Client: The target is an MPN domain-containing protein from Cyanophyceae.

Target sequence: MVLVLSNQQLLAMYSHAERVYPEECCGLMVGTLDASQAQPFKRVAELVALDNRWTPDVIESNAVEPGSDPGRSRHLSKQRRYWIDPADMLRVQKQARNKGLNIIGVYHSHPDHRAVPSECDRALAWPDYAYTIVSVQRGKAVDVQNWALDIAHQFQPEAMQIAPSSATDRMPLSA

Starting minibinder sequence: LLILILLDGREVRPADASDADKEEVVERLMYVILRKAAGQPPDPDPSQNRPVVYGGKSTESLSAAELNAVTKEILQ

A model of the two together, with the target as the first chain:
């Protein structure tokens, strides 16, 4: 399986990640999955930048350790966590299907950390999705890695390919 | 067969659920997934722990793979 995106899409992902630094950015990759070929691929047709809607209530409700005080839980922030609201996911999936597309993955950033998935990232991950992570160090995107779950629900590297420039550069003007 | 269990106790199929109902069910599913991954006990409030029935199994009996598949199916 290979994730295929344009250089413009990759740069847009970097720009989003750098713009929200030192917080984690998040967004959705919308496109197509073609499993009929000898080399299956996910092709990104568009990126949908989202607001990171993480709050302390998300962490305290869903993953707060027993015996933790509220002050300790408040050390967690959007600098170390992201949350995509189910309302945004449902809206984006409906919009994608109206165009004959699907959500095929998630992208997010790791401010001042490596482009490696966390345990929280793994717990919420879907087997068919690409999970692209941008490492932003001191406000600059310095690395990007793409991941997908294996059958044992563990992240493995998934190849990325940069497609040629947008189809607009190569298509005649429509009537 | 997937059945959504709403906070008010109504049981609906995904095709009959409103967007708001789907959002609420998915949020509770994500909560269950995160607590399970952290090794935490279920929430003491049963309504927080049982957002779905899938293949005749309640939420607590679903595997991690089944929970993720159900969440994806609701959001389709």
């Amino acid at each position: 399986m290979v994730l295929v995106l344009s250089n413009q899409q990759l740069l847009a992902m970097y720009s989003h990640a750098e713009r929200v630094y030192p917080e984690e950015c998040c967004g959705l990759m919308v496109g197509t999955l073609d499993a009929s070929q000898a080399q299956p691929f996910k092709r990104v047709a568009e990126l949908v930048a989202l607001d990171n809607r993480w709050t302390p209530d998300v962490i305290e409700s869903n993953a707060v350790e027993p015996g933790s005080d509220p002050g300790r839980s408040r050390h967690l922030s959007k600098q170390r966590r992201y949350w995509i609201d189910p309302a945004d996911m449902l809206r984006v999936q409906k919009q994608a299907r109206n165009k004959g597309l699907n959500i095929i993955g998630v992208y997010h950033s790791h401010p001042d950390h490596r482009a490696v998935p966390s345990e929280c990232d793994r717990a919420l991950a879907w087997p068919d999705y690409a999970y692209t992570i941008v490492s932003v160090q001191r406000g600059k995107a310095v690395d990007v890695q793409n991941w997908a779950l294996d059958i044992a629900h563990q992240f493995q590297p998934e190849a990325m390919q940069i497609a040629p420039s947008s189809a607009t550069d190569r298509m005649p003007l429509s009537a | 067969l997937l059945i959504l269990i709403l906070l008010d106790g109504r049981e609906v199929r995904p095709a009959d659920a409103s967007d708001a109902d789907k959002e609420e069910v998915v949020e509770r599913l994500m909560y269950v997934i995160l607590r399970k991954a952290a090794g935490q006990p279920p929430d003491p409030d049963p309504s927080q722990n049982r957002p779905v029935v899938y293949g005749g199994k309640s939420t607590e009996s679903l595997s991690a793979a089944e929970l993720n598949a159900v969440t994806k199916e609701i959001l389709q």

Consultant: All structures and binding outcomes here come from computational predictions rather than measurements.

Client: What does E23I do to the starting binder?

Consultant: It is predicted to boost binding greatly. In the binder's first helix, E23 rests against the target's P86 and A87. Isoleucine keeps both contacts and also reaches L90. All three are nonpolar, so they probably suit a branched hydrocarbon much better than a charged carboxylate. This design becomes the parent sequence.

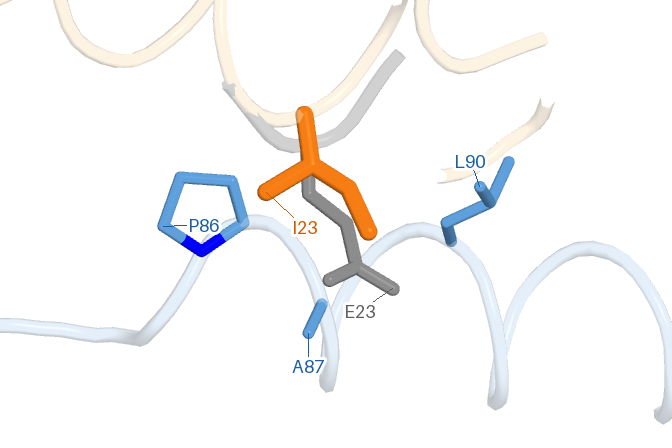
E23I beside target P86, A87 and L90, with the old side chain in gray, the new one in orange and target residues in blue. The close-ups each come from a single predicted structure, whose polar contacts are dashed; some don't hold up in repeat predictions, and the text doesn't count them.

Client: And E27R, one turn along that helix?

Consultant: This change is expected to enhance affinity. The binder's E27 sits close to the target's D85, putting two negative charges together. Arginine forms a salt bridge with D85 and still lies against P86. Turning repulsion into attraction likely explains the gain, even though binder N68 loses two hydrogen bonds. R27 is carried forward.

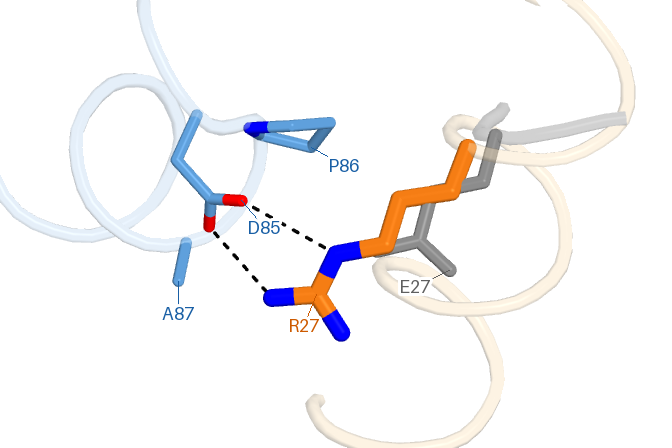
E27R with target D85, P86 and A87.

Client: How do D43T, T71F and Q76S fare together?

Consultant: They are predicted to diminish binding sharply, so the parent sequence stays. Binder loop position 43 has no lasting target contact either way, and position 76 keeps its backbone hydrogen bond to target R97. In the second helix, F71 lies against target W126, as threonine does. The larger ring may fit poorly there, but the contacts do not explain the drop or single out one change.

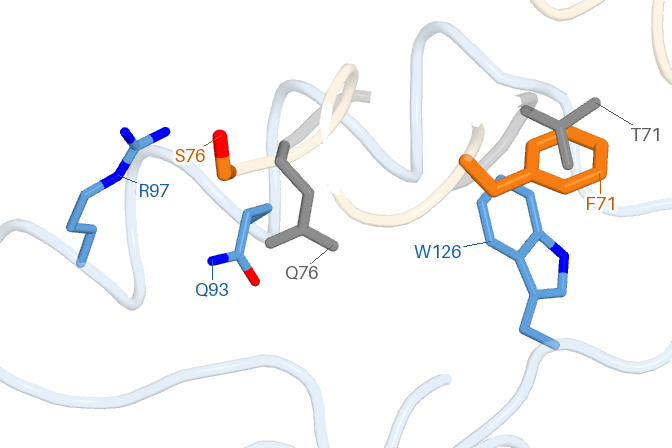
Q76S and T71F with target Q93, R97 and W126.

Client: What about D19G?

Consultant: Predicted affinity is about the same. In the first helix, D19 touches target L90 and forms a salt bridge with K94. Glycine gives up both, and the binder adopts a different pose. The salt bridge may be dispensable, although the shift makes that hard to judge. The parent sequence keeps D19.

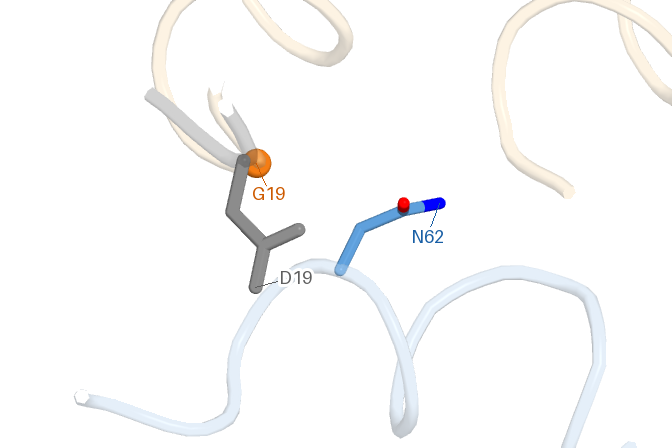
D19G, with the old binder laid onto the new pose and target N62 shown.

Client: What happens with M30Q and Y31R?

Consultant: The pair is predicted to boost binding. In the first helix, M30 nestles against target W83, P86 and L124. Glutamine keeps the L124 contact and hydrogen bonds to W83. Binder Y31 only grazes target V58 and S61, whereas arginine hydrogen bonds to the backbone of D57 and V58. Either set of new polar contacts could be responsible. Both changes enter the parent sequence.

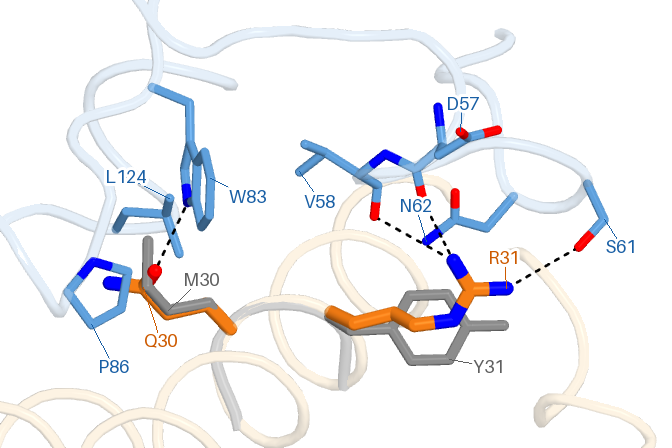
M30Q and Y31R with target residues including D57, V58, W83 and L124.

Client: Suppose Q30M is combined with Q40D and P42D?

Consultant: That design is expected to reduce affinity and is set aside. Methionine restores packing against target P86 but gives up the hydrogen bond to W83, and binder R31 loses its bond to target D57. Binder loop positions 40 and 42 make no stable target contact before or after. This suggests that glutamine is useful at 30, though the two added negative charges could also matter.

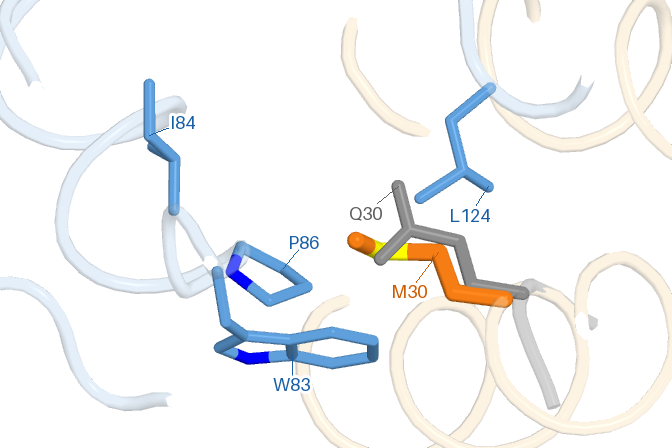
Q30M with target W83, I84, P86 and L124.

Client: How does the design with A20D, N68Q and K72R compare?

Consultant: Binding is predicted to be essentially unchanged. Binder position 20 stays clear of the target. In the second helix, Q68 keeps asparagine's hydrogen bond to the target's A123 backbone but loses the one to H153. Binder R72 holds on to target W126 and the P127 backbone, while losing lysine's salt bridge with D128 and contact with Y129. Those interactions may contribute little, unless the changes offset each other. None is kept.

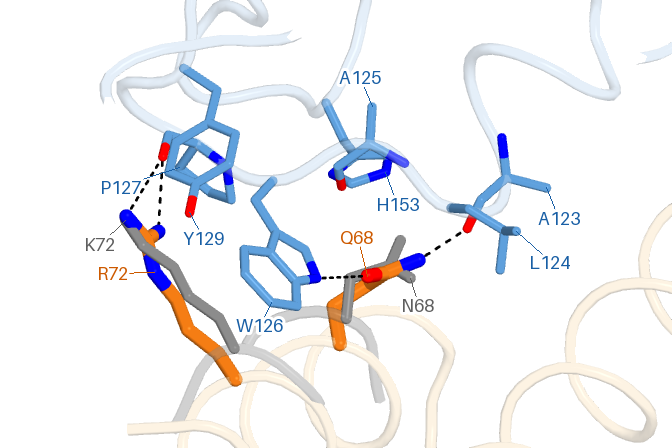
N68Q and K72R with target residues including A123, W126, P127, Y129 and H153.

Client: And T71V on its own?

Consultant: Expected affinity holds steady. Binder T71 both touches and hydrogen bonds to target W126. Valine has a similar shape without the hydroxyl, so it keeps only the packing, while binder N68 rearranges to hydrogen bond with W126. A small branched side chain seems sufficient here. The parent sequence retains T71.

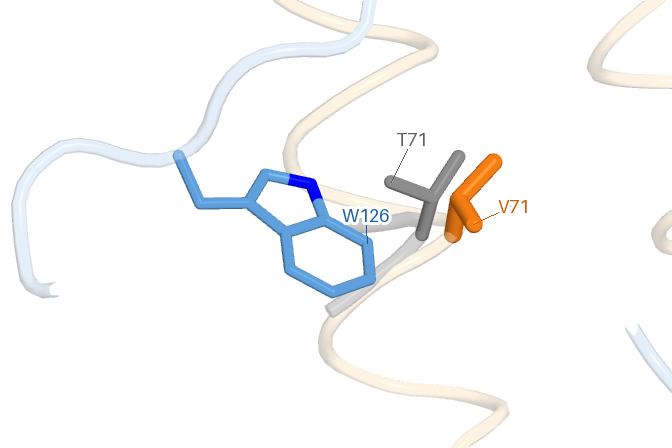
T71V beside target W126.

Client: What if T71V comes with R35Q and L75W?

Consultant: Together they are predicted to diminish binding, and the design is dropped. Binder position 35 only brushes the target with either side chain. In the second helix, L75 sits against target P86, M89 and W126, and tryptophan trades the M89 contact for L90. Binder N68 also loses contact with target H153. Since T71V alone is neutral, suspicion falls on the other two changes, perhaps on the bulk of tryptophan.

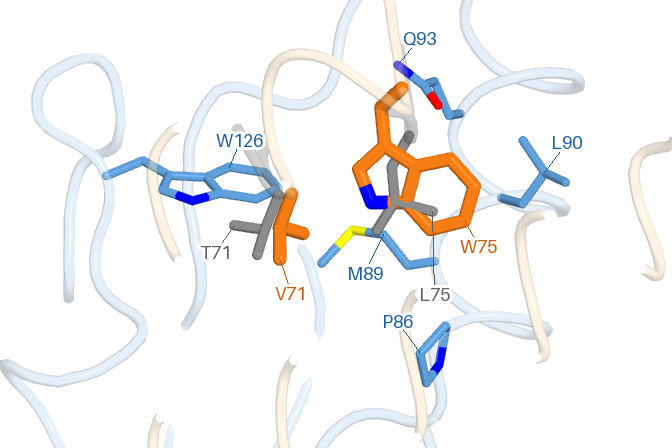
L75W and T71V with target P86, M89, L90, Q93 and W126.

Client: What comes of I23M, A38L and K72M?

Consultant: This combination is expected to reduce affinity. Binder M23 touches the same three target residues as isoleucine, and L38 gains contacts with target I59 and C120 that alanine lacks. Binder M72 lies against target W126 and P127 but cannot make lysine's hydrogen bond or salt bridge. Greater flexibility at 23 or lost polar contacts at 72 might outweigh the added packing. The parent sequence stands.

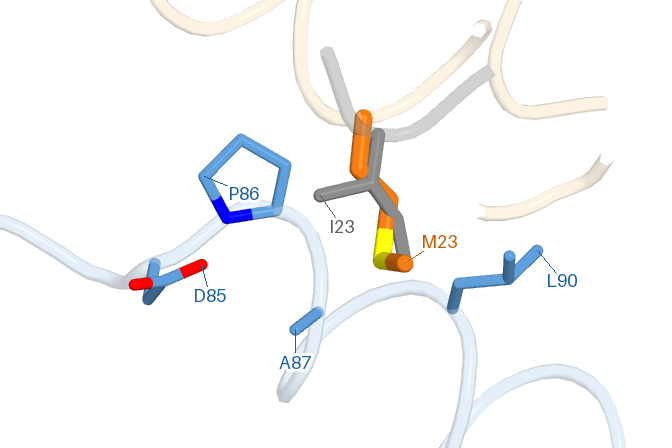
I23M with target D85, P86, A87 and L90.

Client: How about V26A, V32I and N68S?

Consultant: These are predicted to boost binding. In the first helix, A26 touches target P86 as valine does, and position 32 has no persistent contact either way. Binder S68 replaces asparagine's contacts with target A123, L124 and H153 with a hydrogen bond to the A125 backbone, and binder K72 gains packing against target P127. Smaller side chains may let the helices settle more comfortably, but no single change can take the credit. All three join the parent sequence.

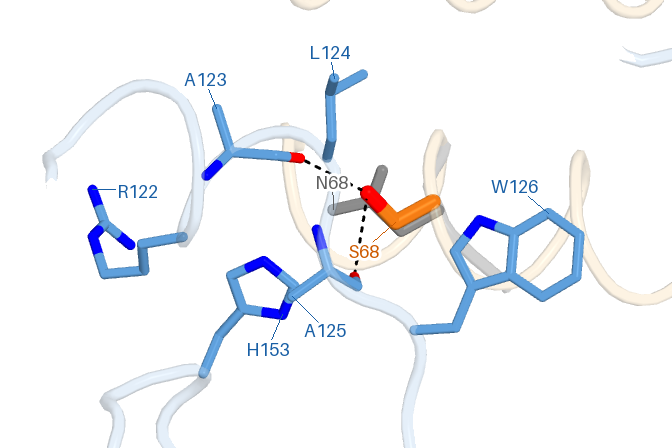
N68S with target residues including A123, L124, A125 and H153.

Client: What do R27L and Q30Y do?

Consultant: They are expected to reduce affinity, so neither is adopted. Binder L27 still touches target P86 but loses the D85 salt bridge and the W83 contact. Binder Y30 lies against target W83, P86 and L124 without glutamine's hydrogen bond. Both changes remove a polar interaction, and nonpolar contact apparently does not make up for that. Nor does a new salt bridge between binder R35 and target E60.

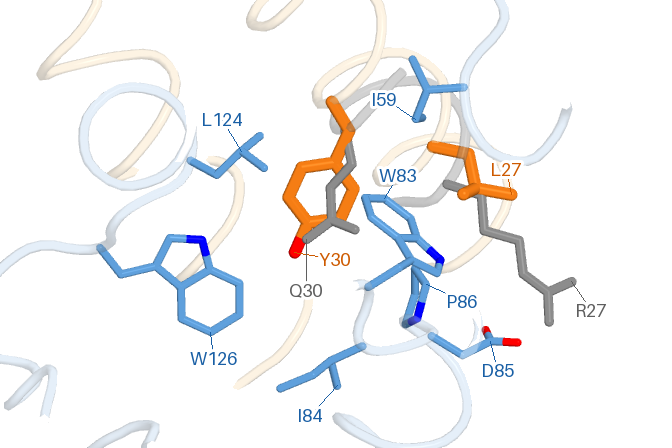
R27L and Q30Y with target residues including W83, D85, P86 and L124.

Client: And P44A?

Consultant: It leaves predicted binding much as it is. This binder loop residue only skims target S61 and A63, whether it is proline or alanine, so there is probably little to gain or lose at the interface. P44 stays.

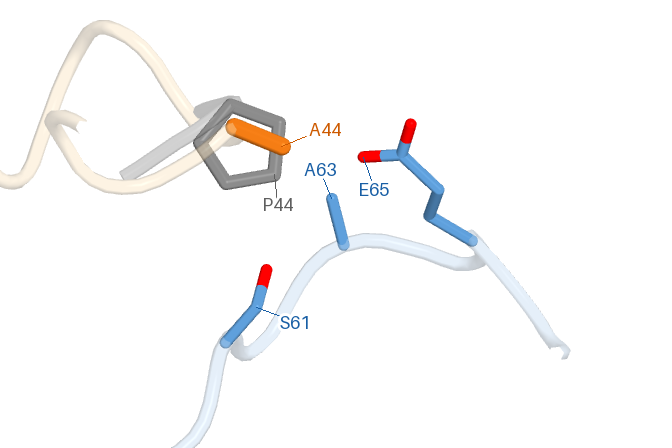
P44A with target S61, A63 and E65.

Client: What is the effect of S68Y?

Consultant: Tyrosine here is predicted to diminish binding. It exchanges serine's hydrogen bond to the target's A125 backbone for bonds to the A123 backbone and H153, and it leans on H153 too. Meanwhile binder K72 loses its contacts with target P127, and binder A65 no longer touches H153. The large ring seems to make its own contacts at its neighbors' expense. S68 is retained.

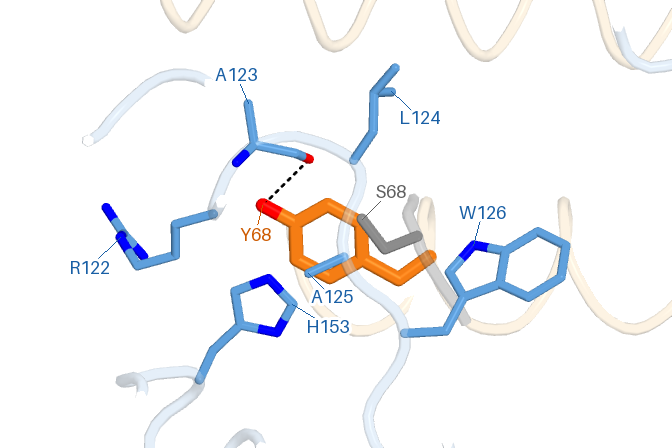
S68Y with target residues including A123, A125, W126 and H153.

Client: How does I23F fare?

Consultant: It is expected to reduce affinity. Phenylalanine still reaches target A87 and L90 but loses isoleucine's contact with P86. Both side chains are hydrophobic, so shape is the likely difference, with a flat ring covering this patch less well than a compact branched chain. The parent sequence keeps I23.

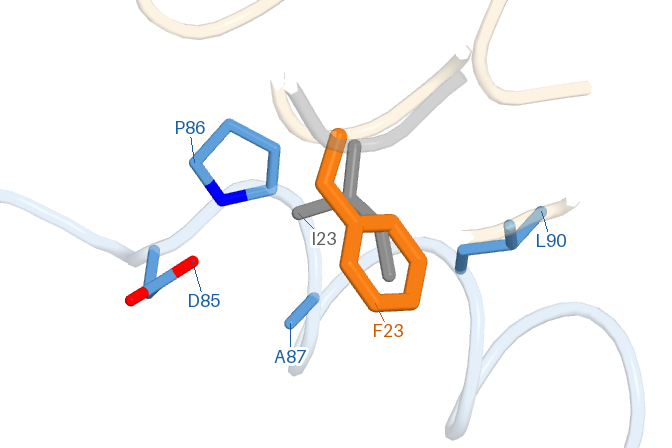
I23F with target D85, P86, A87 and L90.

Client: What about A20D alone?

Consultant: No real shift in affinity is predicted. Although position 20 lies in the binder's first helix, neither side chain makes a lasting contact with the target, which probably explains why the charge is tolerated. The change is not carried forward.

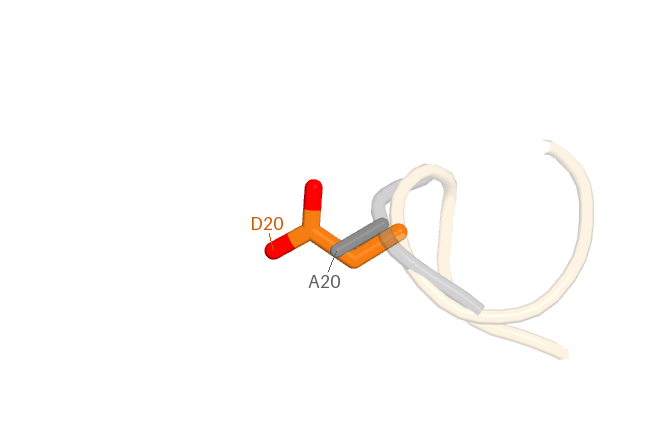
A20D, with no target residue close enough to be drawn.

Client: And A65R?

Consultant: Binding is expected to stay about level. In the second helix, A65 touches target H153. Arginine keeps that contact, lies against I151 and hydrogen bonds to the backbone of D150 and I151. The cost of ordering and desolvating a long charged side chain may cancel what those contacts offer. A65 stays.

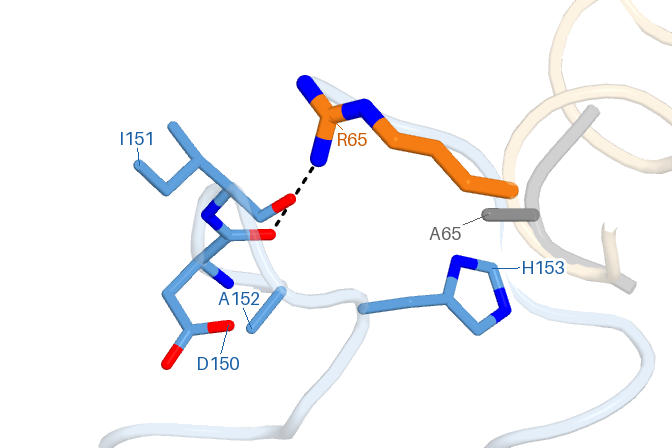
A65R with target D150, I151, A152 and H153.

Client: Which design is best overall?

Consultant: The one carrying E23I, V26A, E27R, M30Q, Y31R, V32I and N68S. Together these changes are expected to enhance affinity greatly over the starting binder, and the modelled interface is a confident one.

Final sequence: LLILILLDGREVRPADASDADKIEVARRLQRIILRKAAGQPPDPDPSQNRPVVYGGKSTESLSAAELSAVTKEILQ

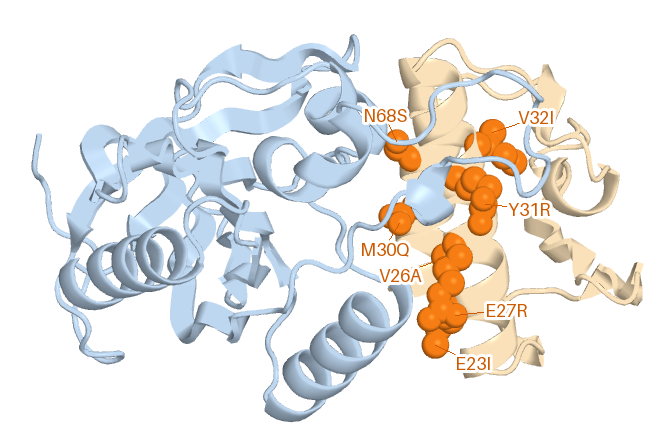
The whole final complex, with the target in pale blue, the binder in pale orange and side chains that differ from the start as orange spheres.

Client: So what does this target want from a binder?

Consultant: The predictions most clearly favor two features on the binder's first helix: a branched hydrophobic residue, isoleucine, at 23 against target P86, A87 and L90, and arginine at 27 opposite target D85. With less certainty, because the changes come in groups, they favor glutamine at 30 to hydrogen bond with target W83, arginine at 31 to reach the target backbone around D57, and a small residue at 26. Binder I33 and L34 supply nonpolar packing around target L124.

On the second helix, they favor serine at 68 beside the target's A125 backbone. Around target W126, the binder does about equally well with threonine or valine at 71, appears to accept lysine or arginine at 72, and keeps leucine at 75.

They argue against glutamate at binder positions 23 and 27, phenylalanine at 23 and tyrosine at 68. More tentatively, they disfavor large aromatics at 71 and 75, and trading the polar contacts at 27, 30 and 72 for packing alone. Extra contacts at the edge of the site, as at 65, need not improve predicted binding.